# Nanobody substitutions against a carboxymuconolactone decarboxylase-like protein

Our target is a bacterial carboxymuconolactone decarboxylase-like domain-containing protein: MTQDARPSGASIRQRVFGEANVQRKAPGDPFLAPFFETAIEHVWGGVWNRPGLELKYRSLVVVSVLAAIGQNEELKTHLRGALNLGWTADELREALLQISGYAGFPAAHEALRVLSEIVTQR

Our starting binder is a nanobody of 118 residues: ELQLVESGGGLVQAGGSLTVSCAASGFDLRYFGMGWSRQAPGKERELVAYIKNQDFNKYEDTVKGRFTISRDNAKNTLYLQMNSLKPEDTAMYYCARGLGTPGDGVYWGQGTQVTVSG

The site is largely helical. On the target, it combines hydrophobic L83, A89 and V119 with charged D90, E91, R93 and E94. The binder's first binding loop, CDR1, meets the hydrophobic patch, while its K52 in CDR2 and D104 in CDR3 form salt bridges with target E91 and R93, respectively. Numbering runs sequentially along each chain, without an antibody scheme.

All structures and binding effects here are model predictions, not experimental findings. Each round starts from the running best and is compared with it.

## Round 1: T to V at position 101

Predicted affinity is about retained from the starting design. Binder T101, in CDR3, only grazes target T88, D90 and E91, and valine grazes D90 alone. The threonine hydroxyl seems to contribute little, and we stay with the start.

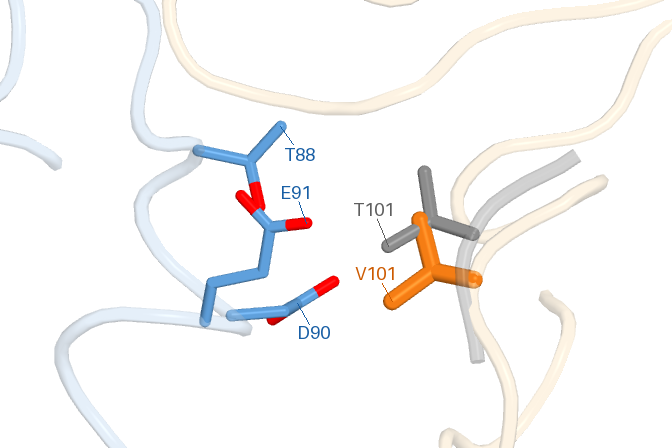
T to V at position 101, with the old side chain gray, the new one orange, and target T88, D90 and E91 blue. Each close-up shows one of several predicted models, with close polar atoms joined by dashes; only those that persist from model to model count as bonds in the text.

## Round 2: T to R at position 101

The arginine form is predicted to grip the target about as tightly. A positive charge might suit the acidic residues that threonine brushes, but arginine finds no salt bridge and lies near the target's positive R93. We keep threonine.

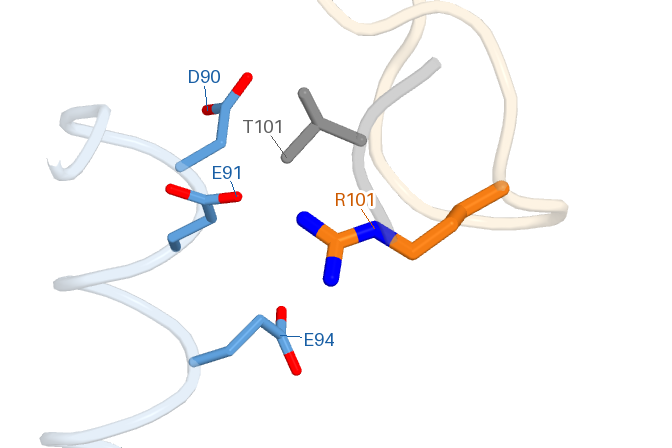
T to R at position 101, the old binder laid onto the new pose, with target D90, E91 and E94.

## Round 3: F to L at position 27

With leucine, modelled association is strongly favored over the running best. Both side chains at this CDR1 position merely skim target V119, T120 and R122, so direct contacts do not explain the gain. Binder R97 acquires a salt bridge with target D90, which may reflect an indirect adjustment of the loops. We carry L27 forward.

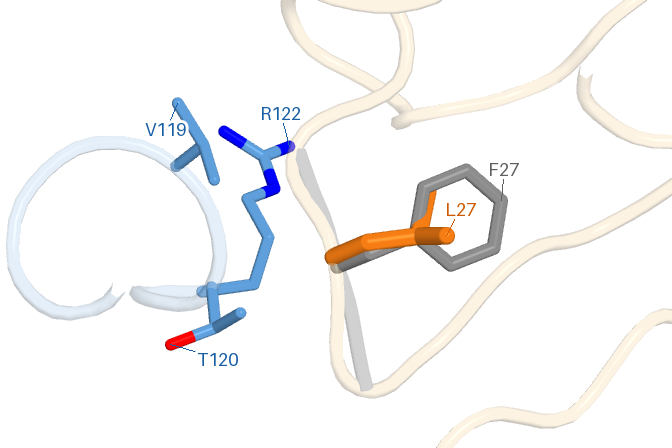
F to L at position 27, beside target V119, T120 and R122.

## Round 4: Y to D at position 31

The prediction places this substitution far below the running best. Binder Y31, in CDR1, rests against target L83 and V119 and shares a backbone hydrogen bond with A89. The variant cannot be placed reliably on the target. Plausibly, a short, charged side chain is a poor cover for a hydrophobic patch.

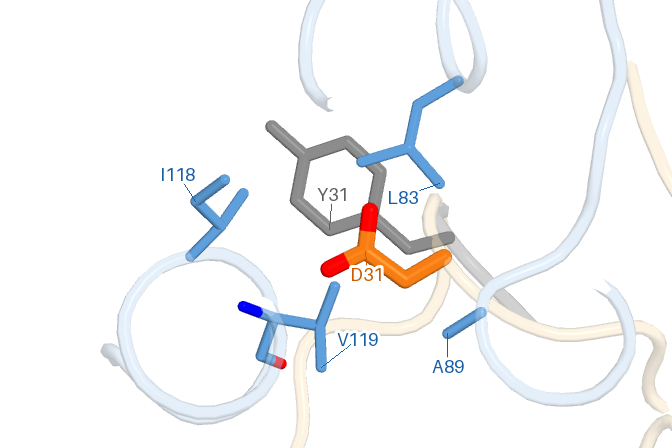
Y to D at position 31, the variant laid onto the earlier pose, with target L83, A89, I118 and V119.

## Round 5: Y to A at position 31

This change sharply decreases predicted affinity. Again, no trustworthy bound arrangement emerges. Alanine is uncharged, so the likelier common cause is the loss of the ring that covers target L83 and V119. Y31 stays.

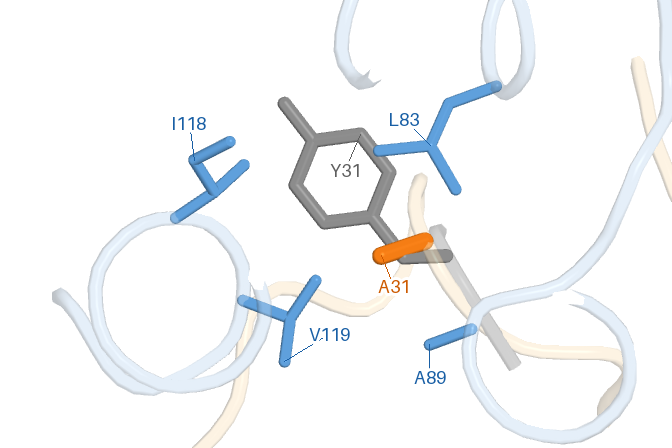
Y to A at position 31, with target L83, A89, I118 and V119.

## Round 6: F to Y at position 32, D to S at position 104

We log this pair with worsened predicted affinity. Binder F32, in CDR1, lies against target A89, D90 and V119. Tyrosine loses V119, and binder D28 loses its backbone hydrogen bond to that residue too. In CDR3, serine gives up the salt bridge with target R93 and makes no lasting contact. Either substitution could be responsible, and we take neither.

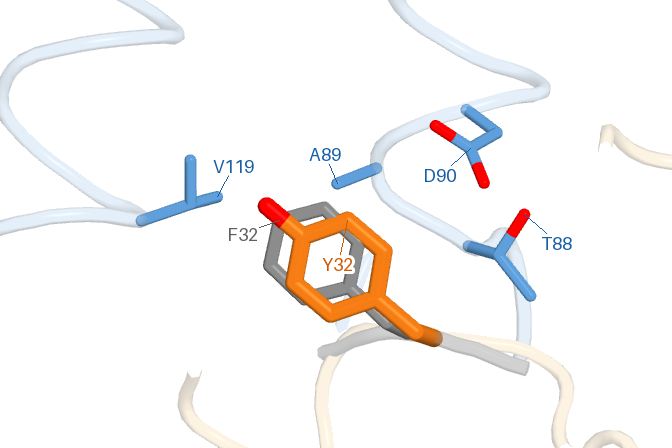
F to Y at position 32, with target T88, A89, D90 and V119.

## Round 7: Q to K at position 54, D to T at position 104

Here, predicted affinity is improved over the running best. In CDR2, lysine brushes target N84, where glutamine has no stable contact. Threonine forfeits the salt bridge with target R93, but settles against E94, whose negative charge sits uncomfortably near the original aspartate. Relief of that repulsion may help, though we cannot divide the credit. Both substitutions go forward.

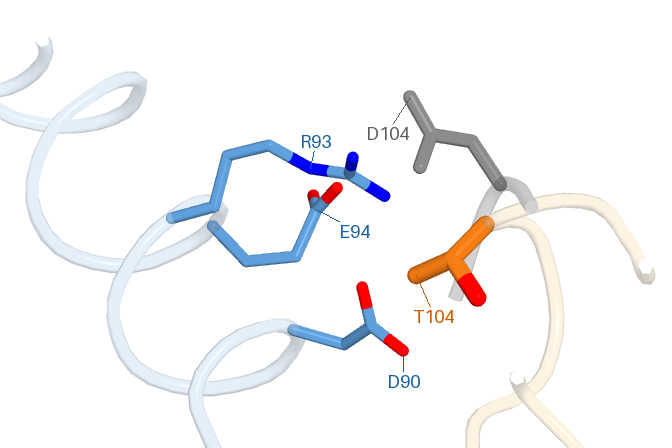
D to T at position 104, with target D90, R93 and E94.

## Round 8: L to F at position 27

The phenylalanine form is expected to hold the target about as tightly. Leucine skims target V119, T120 and Q121, and phenylalanine skims V119 and T120. The salt bridge from binder R97 to target D90 disappears at no evident cost, so leucine's earlier advantage seems to depend on the surrounding sequence. The running best keeps L27.

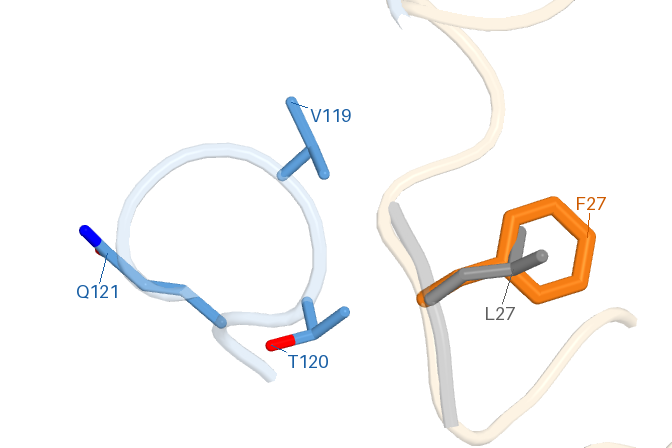
L to F at position 27, beside target V119, T120 and Q121.

## Round 9: L to W at position 27, R to P at position 97

For the binder carrying this pair, computed association is strongly disfavored. Tryptophan meets target T120 more fully than leucine does, but proline removes the CDR3 salt bridge with target D90. Binder F32 also leaves D90, and binder N53 loses its hydrogen bond to the backbone of target G86. New contacts with target R122 do not compensate. Tryptophan's bulk or proline's rigidity may distort the loops, and we drop both.

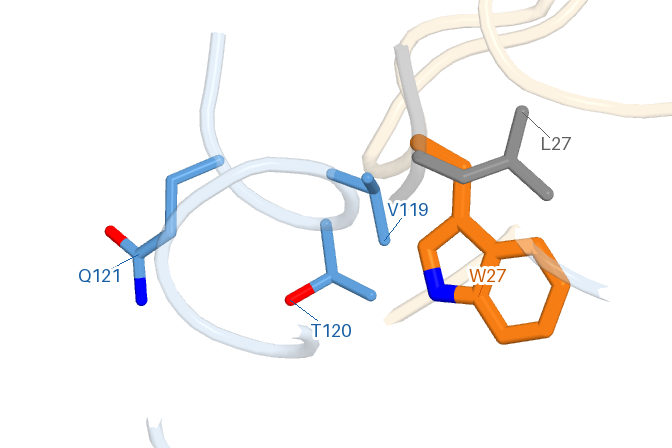
L to W at position 27, beside target V119, T120 and Q121.

## Round 10: G to N at position 33

The calculation puts asparagine far below the running best. Like glycine, it only grazes target T88. Elsewhere in CDR1, binder D28 gains a salt bridge with target R122, while binder R30 brings a like charge near that same arginine. These contacts leave so large a loss unexplained; perhaps the loop needs glycine's small size or flexibility.

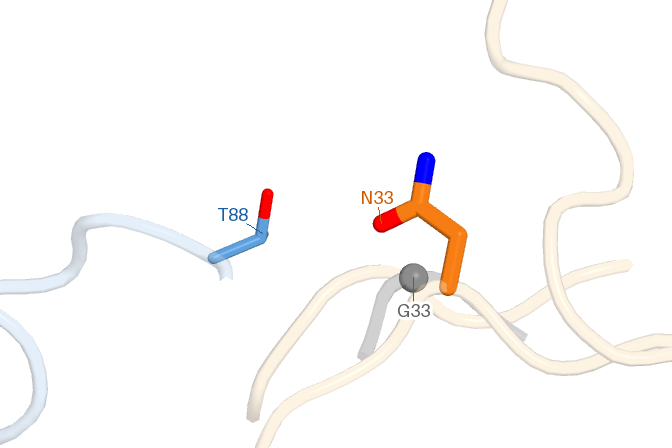
G to N at position 33, next to target T88.

## Round 11: L to F at position 27, D to I at position 28

Together, these changes increase the binder's predicted affinity. Isoleucine preserves aspartate's backbone hydrogen bond with target V119 and adds hydrophobic packing against it. F27 touches the target as lightly as leucine does. Binder G26 gains a hydrogen bond to target Q121, while binder R97 loses both its bridge to D90 and its closeness to positive R93.

Since F27 alone is about neutral in round 8, isoleucine is the likely source of the gain. We carry both forward.

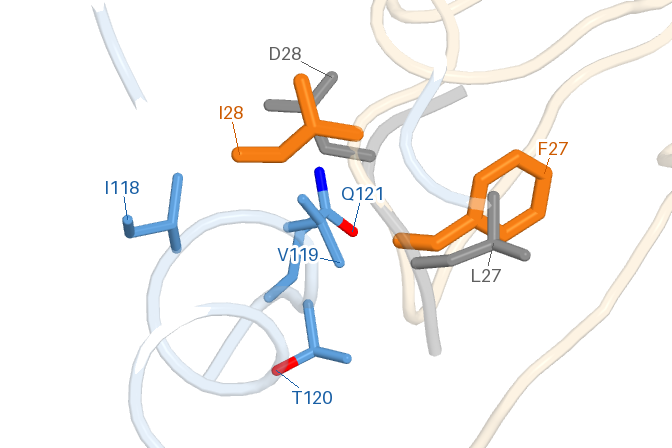
D to I at position 28 and L to F at position 27, with target I118, V119, T120 and Q121.

## Round 12: T to S at position 101

We log serine with predicted affinity roughly maintained. Binder T101 now leans on target D90, whereas the smaller serine only brushes T88 and D90. That packing appears dispensable, but the running best keeps threonine.

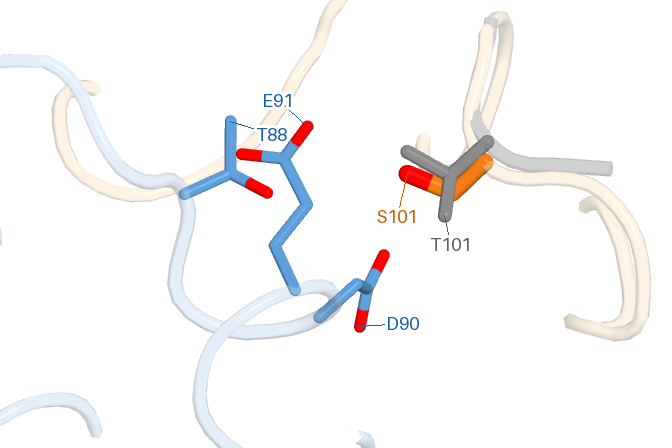
T to S at position 101, with target T88, D90 and E91.

## Round 13: Y to G at position 31, G to R at position 98

Predicted affinity is greatly diminished versus the running best. Glycine removes the ring covering target L83 and V119, and arginine adds bulk in CDR3 where binder G98 just reaches target D90. The variant has no dependable placement, so we cannot read its contacts. Losing Y31 could suffice, judging by earlier rounds, and arginine's share is unknown.

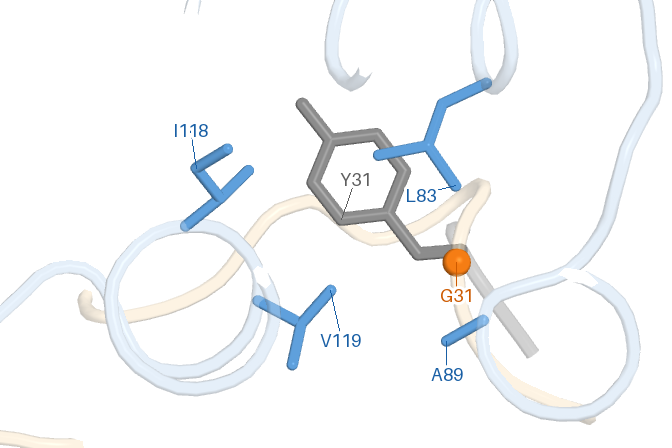
Y to G at position 31, with target L83, A89, I118 and V119.

## Round 14: F to N at position 27, T to K at position 104

This form is predicted to grip the target far less tightly. Asparagine loses the light contacts with target V119, T120 and Q121, and binder G26 loses a hydrogen bond to Q121. Lysine gives up threonine's packing, by now against target D90, and binder R97 comes near the like charge of target R93. Both loops lose contact, so we cannot single out either substitution.

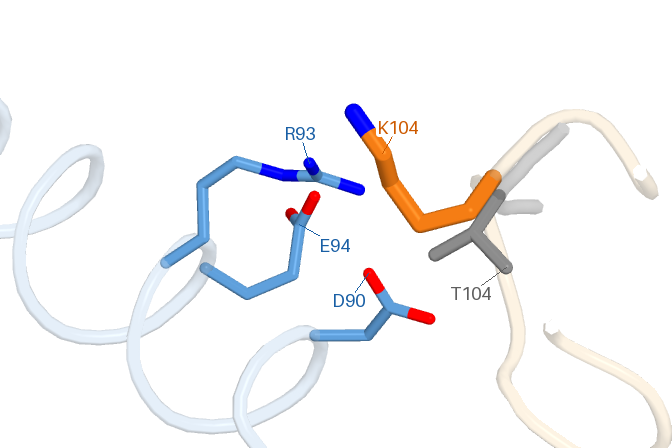
T to K at position 104, with target D90, R93 and E94.

## Round 15: F to Y at position 32

With tyrosine alone, modelled association is disfavored relative to the running best. It lies against target A89, D90 and V119 just as phenylalanine does, so the contacts offer no explanation. The added hydroxyl may be costly to accommodate, which could also contribute to the loss in round 6.

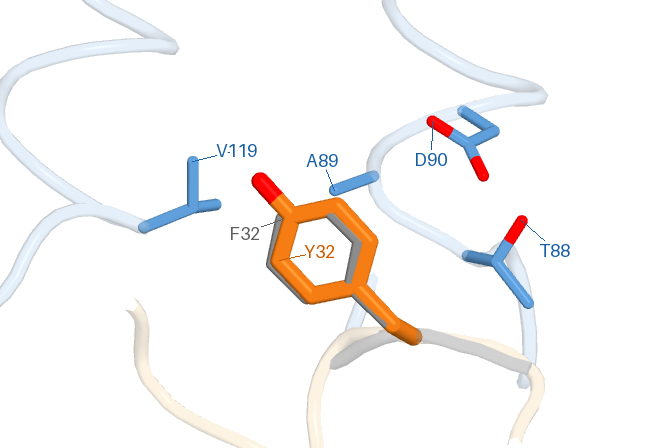
F to Y at position 32, with target T88, A89, D90 and V119.

## Round 16: F to H at position 32

The prediction places histidine far below the running best. Its smaller, more polar ring loses target V119 and only skims T88, A89 and D90. Taken with tyrosine, this suggests that the position needs a nonpolar ring. F32 stays.

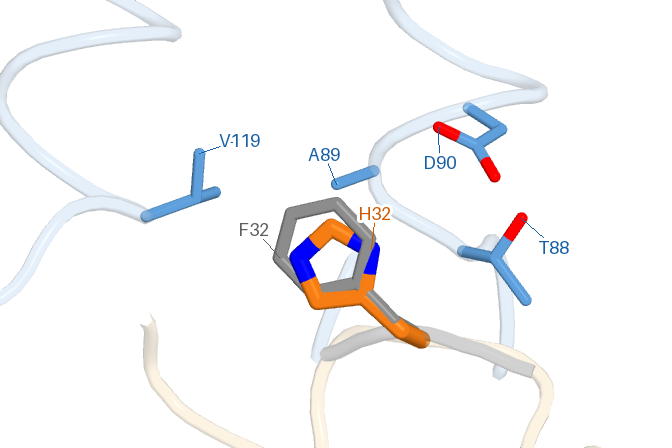
F to H at position 32, with target T88, A89, D90 and V119.

## Round 17: Y to F at position 31, G to H at position 98

These changes greatly decrease computed affinity. Phenylalanine preserves tyrosine's contacts and adds target I118, while histidine, like glycine, grazes target D90. Binder R97 regains its bridge to D90, but binder T101 and T104 lose their packing there, and G26 loses a hydrogen bond to target Q121. We might suspect that histidine crowds CDR3, although neither substitution is tested alone.

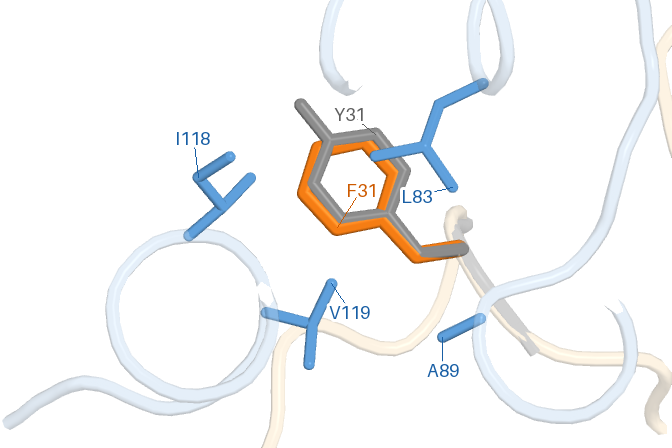
Y to F at position 31, with target L83, A89, I118 and V119.

## Round 18: G to Y at position 33

We log this substitution with much worse predicted affinity. Where glycine hardly reaches target T88, tyrosine presses against it and hydrogen-bonds to E91. Yet binder I28, F32 and N53 lose their packing on target V119, D90 and G86, respectively. As with asparagine, a side chain here seems to disturb the loop's fit, even when it makes contacts of its own.

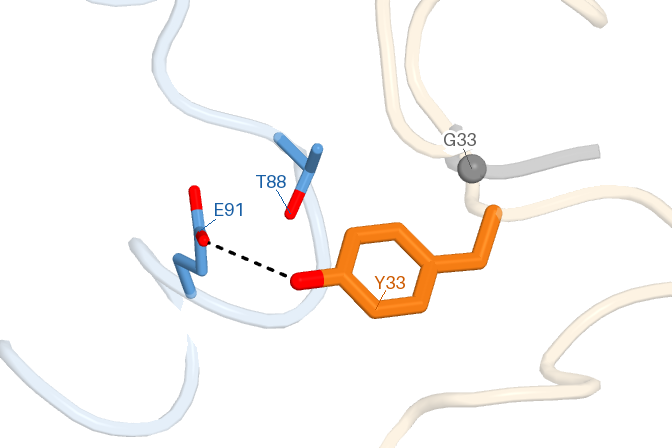
G to Y at position 33, with target T88 and E91.

## What this target wants

The overall best is the design from round 11: ELQLVESGGGLVQAGGSLTVSCAASGFILRYFGMGWSRQAPGKERELVAYIKNKDFNKYEDTVKGRFTISRDNAKNTLYLQMNSLKPEDTAMYYCARGLGTPGTGVYWGQGTQVTVSG

It carries D to I at position 28, Q to K at position 54 and D to T at position 104, with position 27 back at phenylalanine. Its predicted binding is far better than the start's, and its interface is modelled with confidence.

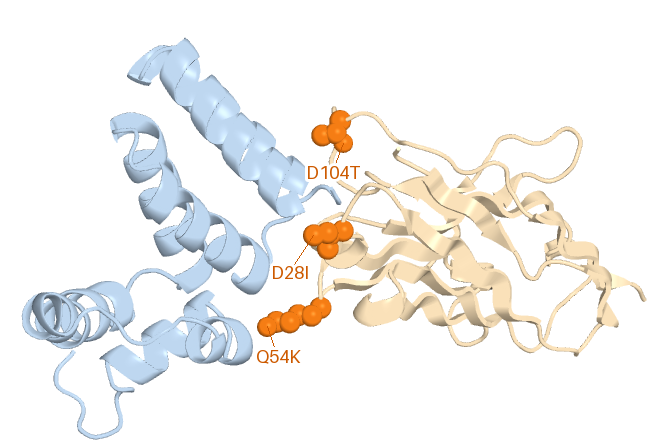
The whole final complex, with the target pale blue, the binder pale orange, and side chains that differ from the start as orange spheres.

The predictions favor a hydrophobic CDR1, with I28, an aromatic Y31 and a nonpolar F32 gathered around target V119 and extending over L83 and A89. Backbone hydrogen bonds from binder G26, I28 and Y31 fasten this loop to target Q121, V119 and A89. At binder position 27, phenylalanine and leucine are comparable once K54 and T104 are present.

In the favored design, binder K52 pairs with target E91, N53 holds the backbone of target G86, and neutral T101 and T104 rest on target D90. Position 101 tolerates varied side chains, while the benefit of T104 is seen only together with K54.

The predictions argue against removing the ring at binder position 31, making the ring at 32 more polar, or replacing G33. They also favor keeping G98, although that evidence comes only from paired substitutions.